# Substitutions in a minibinder against a bacterial DinB family protein

The target was a bacterial DinB family protein.

Target sequence: MIDAIEQNLNRGVQLLKNISEEEYRNTTIAPYYSSIGGHVRHILDVFDCVFEGLNSGNINLINRKRNLRVEQFTEEGIQYFEEIIEKLQQLNSEDFNKIVKVTDDLGLGVLTVDYTLGGILIQAHSHAIHHFASLGYIISQLGISLPDNDFGFNPTTPKQH

Starting binder sequence: MTDREKIRALLKKGYEEAKILDDLERVAFQVFDSYLAKGDRELAYAVFDIFDEYQDLLIKRNQ

Predicted complex (target, then binder):
Amino acid sequence: MIDAIEQNLNRGVQLLKNISEEEYRNTTIAPYYSSIGGHVRHILDVFDCVFEGLNSGNINLINRKRNLRVEQFTEEGIQYFEEIIEKLQQLNSEDFNKIVKVTDDLGLGVLTVDYTLGGILIQAHSHAIHHFASLGYIISQLGISLPDNDFGFNPTTPKQH
Amino acid sequence: MTDREKIRALLKKGYEEAKILDDLERVAFQVFDSYLAKGDRELAYAVFDIFDEYQDLLIKRNQ
Repeated sequence: MIDAIEQNLNRGVQLLKNISEEEYRNTTIAPYYSSIGGHVRHILDVFDCVFEGLNSGNINLINRKRNLRVEQFTEEGIQYFEEIIEKLQQLNSEDFNKIVKVTDDLGLGVLTVDYTLGGILIQAHSHAIHHFASLGYIISQLGISLPDNDFGFNPTTPKQH
Repeated sequence: MTDREKIRALLKKGYEEAKILDDLERVAFQVFDSYLAKGDRELAYAVFDIFDEYQDLLIKRNQ
């Protein structure tokens, strides 16, 4: 589980090493006009909420402190990815069945439900995959070419020879 | 008024009107974009320091 999450987040690091600050901040792509930086911050904020709530067993997905620099600077985004990856590497798999309380707003009000730690980590990973799909669209619309013969952030792109 | 004092006044007004952090964040990015467009890169970056101060106040106010 952790290796799969880490491998996916490392693709984020590779993207940010290969784009300009202007590309990172760009908000001109219809229909949502969201930036690569915005998606990066939203991916990582969920993981950060999980780690901030580990000791208490209370994970709050609503009311967390924000570092807006992450949306604007690739170096801040890379540092944030690396911090989250480091925290993932320190997890003990024996703890994945422990119960944590997760608080969120599903659009109709605040609720708190029990998750296993492994369960909320899988949800955070699934959330990241959806944001990576949006990144793939933005990268395509901006005409960004990633180095090497990897599939980039759109992993379903057929390999061409 | 210095540009930093102007930025603080705008973020203070944003804080006073904000109900949730998303409201304050929107104001911060509007102010940041304005100063970045003028080429005032260091002043634009100062917006995030001032946002951090008012973010802390908004979190406490909503507790």

Every binding outcome here was computed from predicted structures, and neither structures nor outcomes were measured.

## Step 1: E25K and A28V

Both substitutions lay in binder helix 2. Glu25 formed salt bridges with target Arg41 and Arg66, rested against Leu68 and sat near the like-charged Glu71. Binder Ala28 grazed target Leu68.

Predicted affinity was lower than for the starting design, which remained the reference. Lys25 paired with target Glu71 and kept the Leu68 contact, but lost the arginine bridges and put positive charge beside target Arg41. Val28 still only grazed the target. Elsewhere, binder Leu36 reached target Arg25, and binder Arg41 reached target Glu21 and Phe73. The charge reversal probably cost more than these contacts returned, although it was not tested alone.

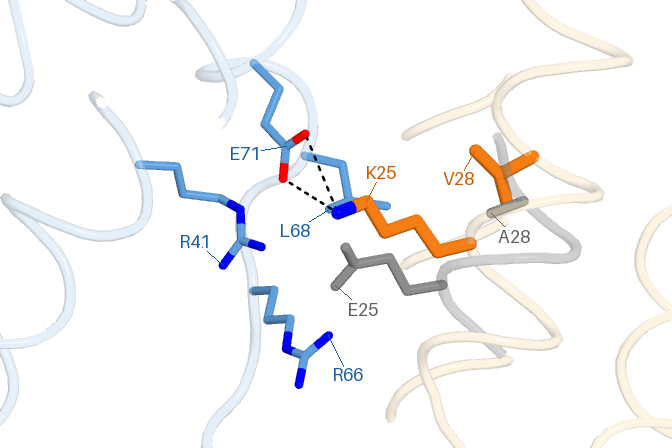
E25K and A28V are shown with target Arg41, Arg66, Leu68 and Glu71, with old side chains gray, new ones orange and target residues blue. Here and below, any dashes link polar atoms that lie close in one sampled model; the text goes by what most predictions agree on, which may be fewer bonds.

## Step 2: E25Q and Q55W

Binder Glu25, the partner of target Arg41 and Arg66, became a neutral amide. Tryptophan replaced Gln55 in helix 3, which lay against target Lys65 and Arg66 and hydrogen-bonded to the Arg66 backbone.

The pair was predicted to destabilize the complex greatly, and no reliable binding arrangement emerged. Losing the charge, or exchanging a backbone hydrogen bond for a bulky ring, could have been responsible.

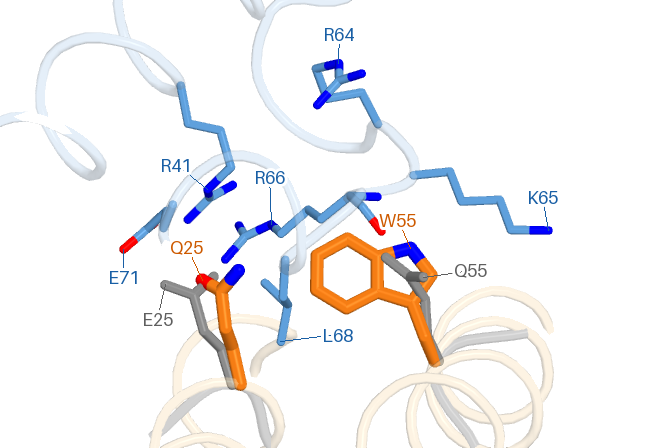
E25Q and Q55W are overlaid on the reference pose beside target Arg41, Lys65, Arg66 and Leu68.

## Step 3: E25L, F29W and F48M

Along with the salt-bridging Glu25, two binder phenylalanines changed. Phe29 in helix 2 contacted target Leu68, Glu71 and Gln72, while Phe48 in helix 3 covered target Leu68, Arg69 and Gln72.

Predicted affinity fell sharply, and the binder could not be placed with confidence. Removing the acid while reshaping the packing around target Leu68 may have disrupted both charge and shape complementarity.

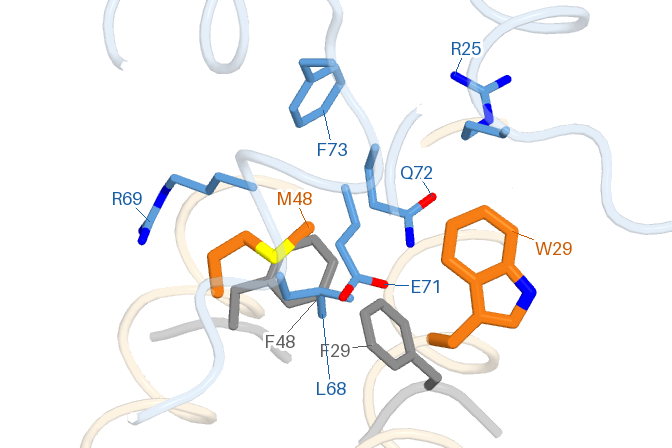
F29W and F48M are shown with target Leu68, Arg69, Glu71 and Gln72.

## Step 4: F48Y and D56Y

Tyrosine replaced two residues of binder helix 3: Phe48, which covered target Leu68, Arg69 and Gln72, and Asp56, which paired with target Lys65.

The variant had much lower predicted affinity and no dependable pose. The added hydroxyl at position 48 may have fitted poorly, or the lost salt bridge may have mattered more.

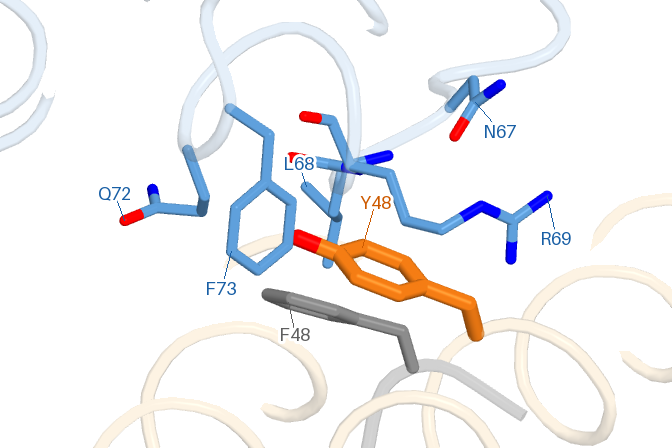
F48Y is shown among target Leu68, Arg69, Gln72 and Phe73.

## Step 5: R41M and F48T

Binder Arg41, in helix 3, had no consistent target contact, whereas Phe48 lay across target Leu68, Arg69 and Gln72.

These substitutions were predicted to destabilize the complex severely, leaving the binder's position uncertain. A small, polar threonine would struggle to fill the space of a phenyl ring, making F48T the likelier cause, though this was not isolated.

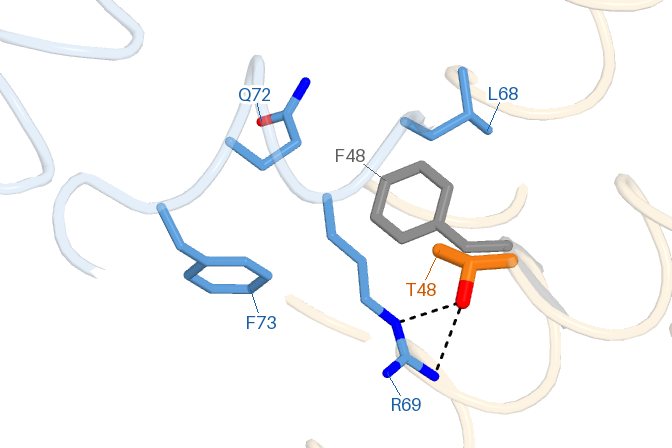
F48T is shown with target Leu68, Arg69, Gln72 and Phe73.

## Step 6: R41K and E42K

Neither Arg41 nor Glu42, neighbors in binder helix 3, held a steady contact with the target.

Predicted affinity rose, and this variant became the reference. Neither lysine showed a persistent contact at this step, so the contacts did not explain the gain.

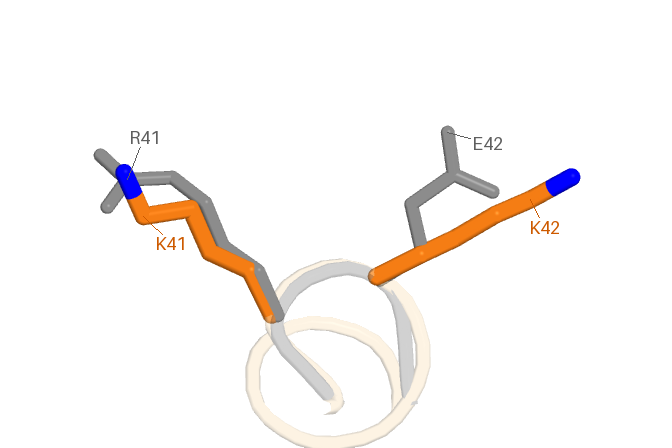
R41K and E42K are shown with the old binder overlaid on the new pose and no target residue close enough to draw.

## Step 7: G14A, D23E and A44L

This step changed binder Gly14 in helix 1, Asp23 in helix 2 and Ala44 in helix 3, none of which consistently touched the target.

Together they were predicted to stabilize the complex, and all three were carried forward. Leu44 brushed target Phe73, while Ala14 and Glu23 made no steady contact. Binder Phe32 gained target Arg25 and Phe73, binder Leu36 gained target Arg25, and binder Ile59 lost target Asn63. Alanine and glutamate favor helices more than glycine and aspartate do, so firmer helices, broader packing or both may have helped.

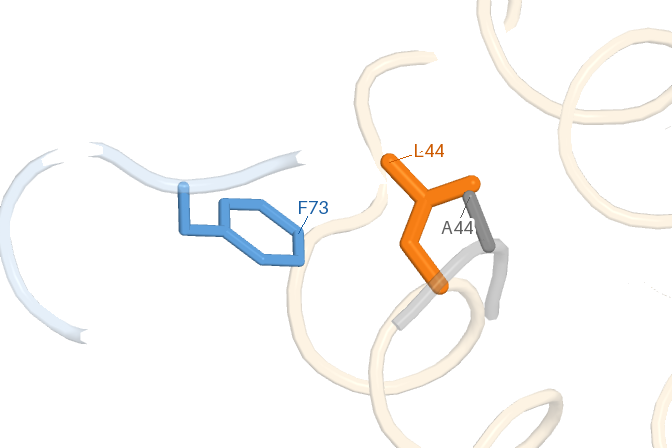
A44L is shown beside target Phe73, with the old binder overlaid on the new pose.

## Step 8: K13E and K38R

Binder Lys13 in helix 1 and Lys38 in helix 2 had no regular partners on the target.

Predicted affinity was essentially unchanged, and the reference was kept. The new side chains also lacked steady contacts, which probably explained the neutral result.

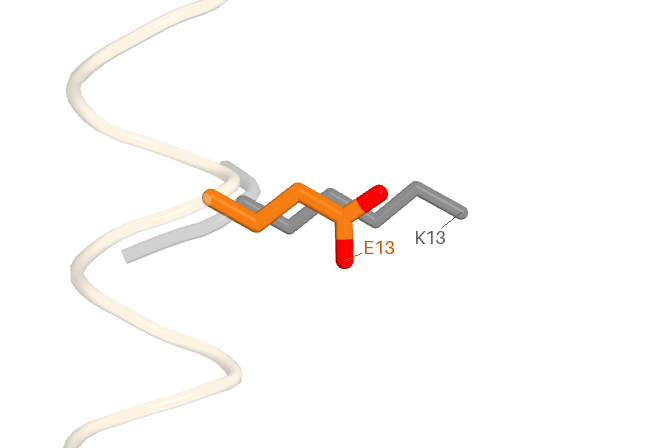
K13E is shown with no target residue within drawing range.

## Step 9: L44N, D49Y and F51Q

In binder helix 3, Leu44 skimmed target Phe73, Asp49 formed a salt bridge with target Arg69, and Phe51 leaned on target Leu68.

A large drop in predicted affinity followed, with no trustworthy pose to inspect. The substitutions removed an acid facing an arginine and made two hydrophobic positions polar, any of which could have contributed.

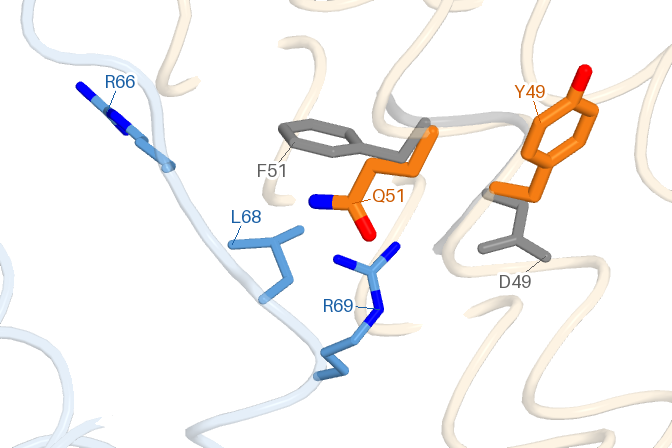
D49Y and F51Q are overlaid on the reference pose near target Arg66, Leu68 and Arg69.

## Step 10: E25T, F29N and L36Q

Along binder helix 2, Glu25 bridged target Arg41 and Arg66, Phe29 met target Leu68, Glu71 and Gln72, and Leu36 rested on target Arg25.

The combination was predicted to destabilize the complex strongly. Thr25 kept only the contact with target Leu68, Asn29 scarcely reached the ring's former partners, and Gln36 hydrogen-bonded to target Arg25. That bond apparently could not make up for the lost salt bridges and aromatic packing.

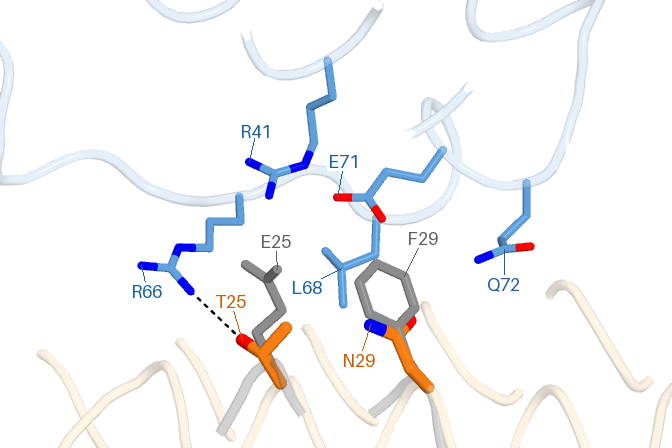
E25T and F29N are shown with target Arg41, Arg66, Leu68, Glu71 and Gln72.

## Step 11: I20N and K38R

Binder Ile20, in the loop before helix 2, and Lys38, within that helix, both lacked lasting target contacts.

Predicted affinity was higher, and both substitutions entered the reference. Neither new residue engaged the target steadily, leaving the gain unexplained by contacts. K38R had been part of the neutral pair in step 8, so asparagine may have suited the loop, but neither substitution was tested alone.

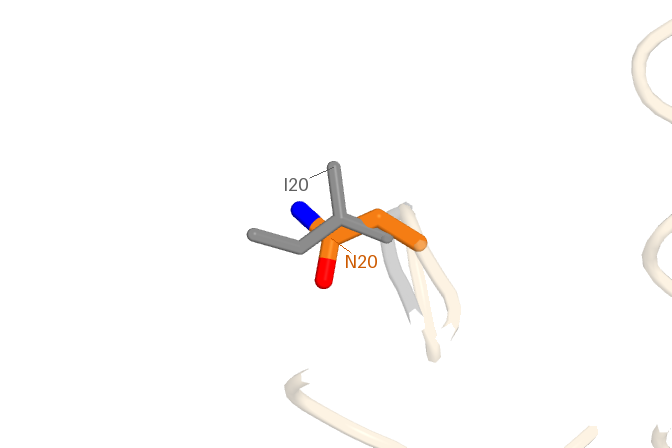
I20N is shown with no target residue near enough to draw.

## Step 12: E25M and Q55H

Binder Glu25 paired with target Arg41 and Arg66, and binder Gln55 hydrogen-bonded to the backbone of that same Arg66.

Predicted affinity was far lower, and the binding geometry was unresolved. As in step 2, position 25 lost its charge, and a ring at position 55 may have been unable to reproduce glutamine's hydrogen bond.

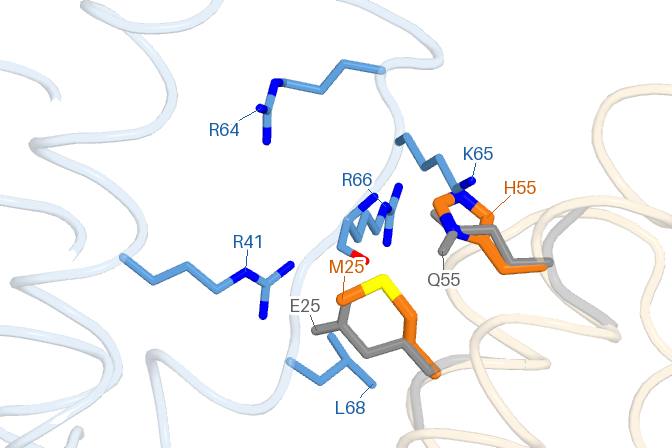
E25M and Q55H are overlaid on the reference pose with target Arg41, Lys65, Arg66 and Leu68.

## Step 13: F29H and D49L

Binder Phe29 sat against target Leu68, Glu71 and Gln72, while binder Asp49 paired with target Arg69.

Replacing them was predicted to destabilize the complex greatly, and no convincing placement was found. Histidine is smaller and more polar than phenylalanine, and leucine cannot form a salt bridge, so either could have hurt.

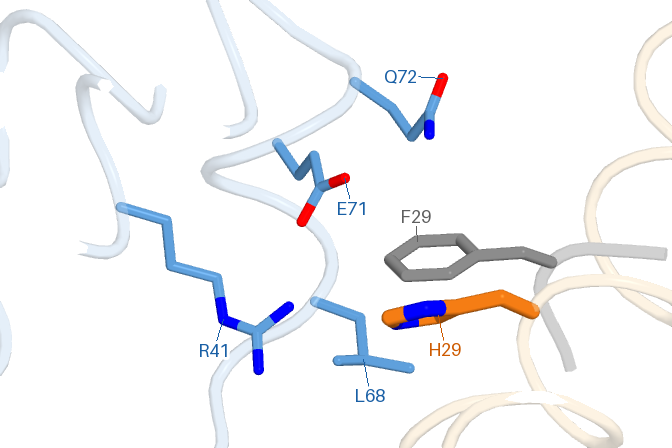
F29H is overlaid on the reference pose beside target Arg41, Leu68, Glu71 and Gln72.

## Step 14: K6I and K60E

Binder Lys6 in helix 1 and Lys60 in helix 3 made no sustained contact with the target.

The pair left predicted affinity about the same and was not retained. Neither replacement found a steady partner, suggesting that these positions had little influence on the interface.

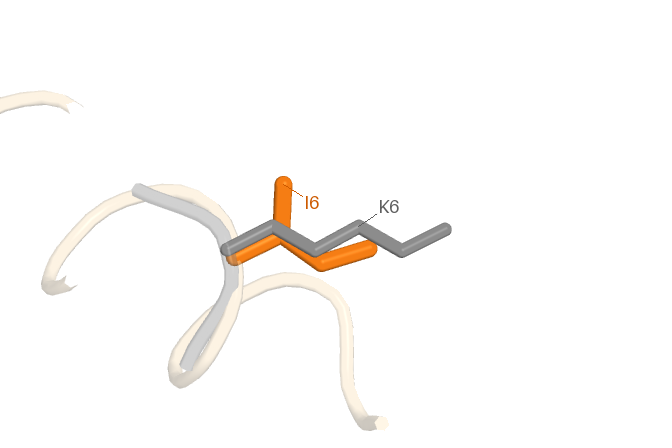
K6I is shown with no target residue close enough to include.

## Step 15: F29Y, F32L and D56I

In the binder, Phe29 contacted target Leu68, Glu71 and Gln72, Phe32 spanned target Arg25, Gln72 and Phe73, and Asp56 bridged to target Lys65.

Predicted affinity dropped steeply. Tyr29 kept target Leu68 and hydrogen-bonded to Glu71, but Leu32 reached only target Gln72, and Ile56 had no steady partner. Binder Leu36 and Gln55 lost their packing against target Arg25 and Arg66, respectively, while binder Ile59 gained target Asn63 and Lys65. The lost packing and salt bridge probably outweighed the additions.

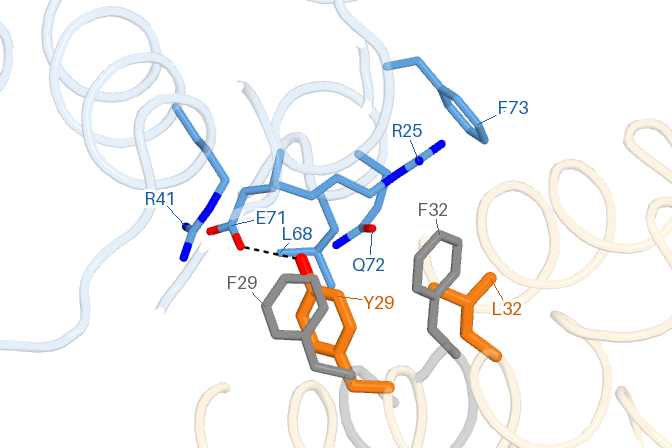
F29Y and F32L are shown with target Arg25, Leu68, Glu71, Gln72 and Phe73.

## Step 16: D22W and L36D

In binder helix 2, Asp22 formed a salt bridge with target Arg66, and Leu36 lay against target Arg25.

The substitutions were predicted to destabilize the complex, so the reference stood. Trp22 made only glancing contact with target Arg66, while Asp36 formed a salt bridge with target Arg25. The new bridge seemed to be worth less than the bridge and packing given up.

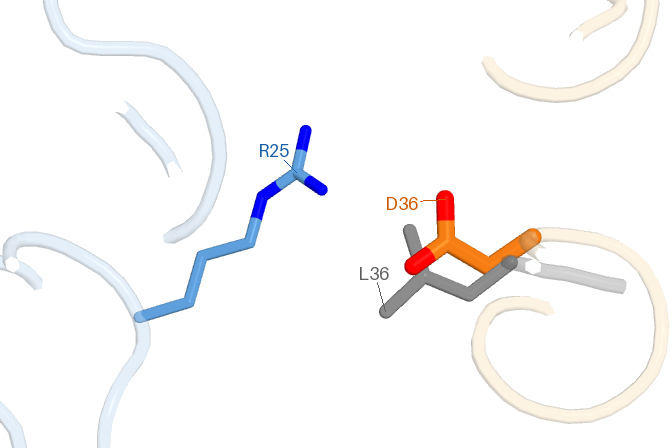
L36D is shown beside target Arg25.

## The final design

The best design came from step 11 and carried G14A, I20N, D23E, K38R, R41K, E42K and A44L.

Final binder sequence: MTDREKIRALLKKAYEEAKNLDELERVAFQVFDSYLARGDKKLLYAVFDIFDEYQDLLIKRNQ

Its predicted affinity was far higher than that of the starting design, and its interface was modelled with confidence. In this structure, binder Lys41 touched target Phe73 and paired with Glu75, although these contacts had not been steady in step 6. Binder Tyr45 contacted target Arg69 and Phe73 and hydrogen-bonded to Glu76.

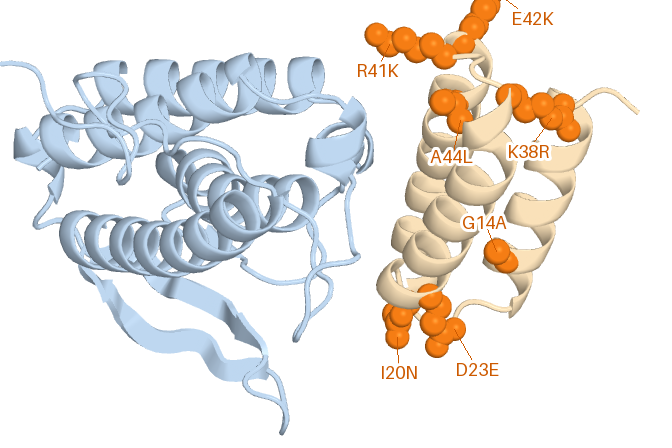
The final complex is shown with the target pale blue, the binder pale orange and side chains that differ from the start as orange spheres.

## What the predictions favored

The predictions favored binder acids facing the target's basic residues: Asp22 to Arg66, Glu25 to Arg41 and Arg66, Asp49 and Asp52 to Arg69, and Asp56 to Lys65. Binder Gln55 added a hydrogen bond to the target backbone. Aromatic binder residues Phe29, Phe32, Tyr45, Phe48 and Phe51 covered the target patch around Leu68, Gln72 and Phe73, flanked by binder Leu21 and Leu36. Because substitutions came in groups, and Leu21, Tyr45 and Asp52 were never varied, these individual roles remained inferences.

Gains came from changing positions that initially had no steady target contact. The changes to avoid were those that removed interface acids or replaced interface phenylalanines, even with other aromatics: every variant containing one had lower predicted affinity.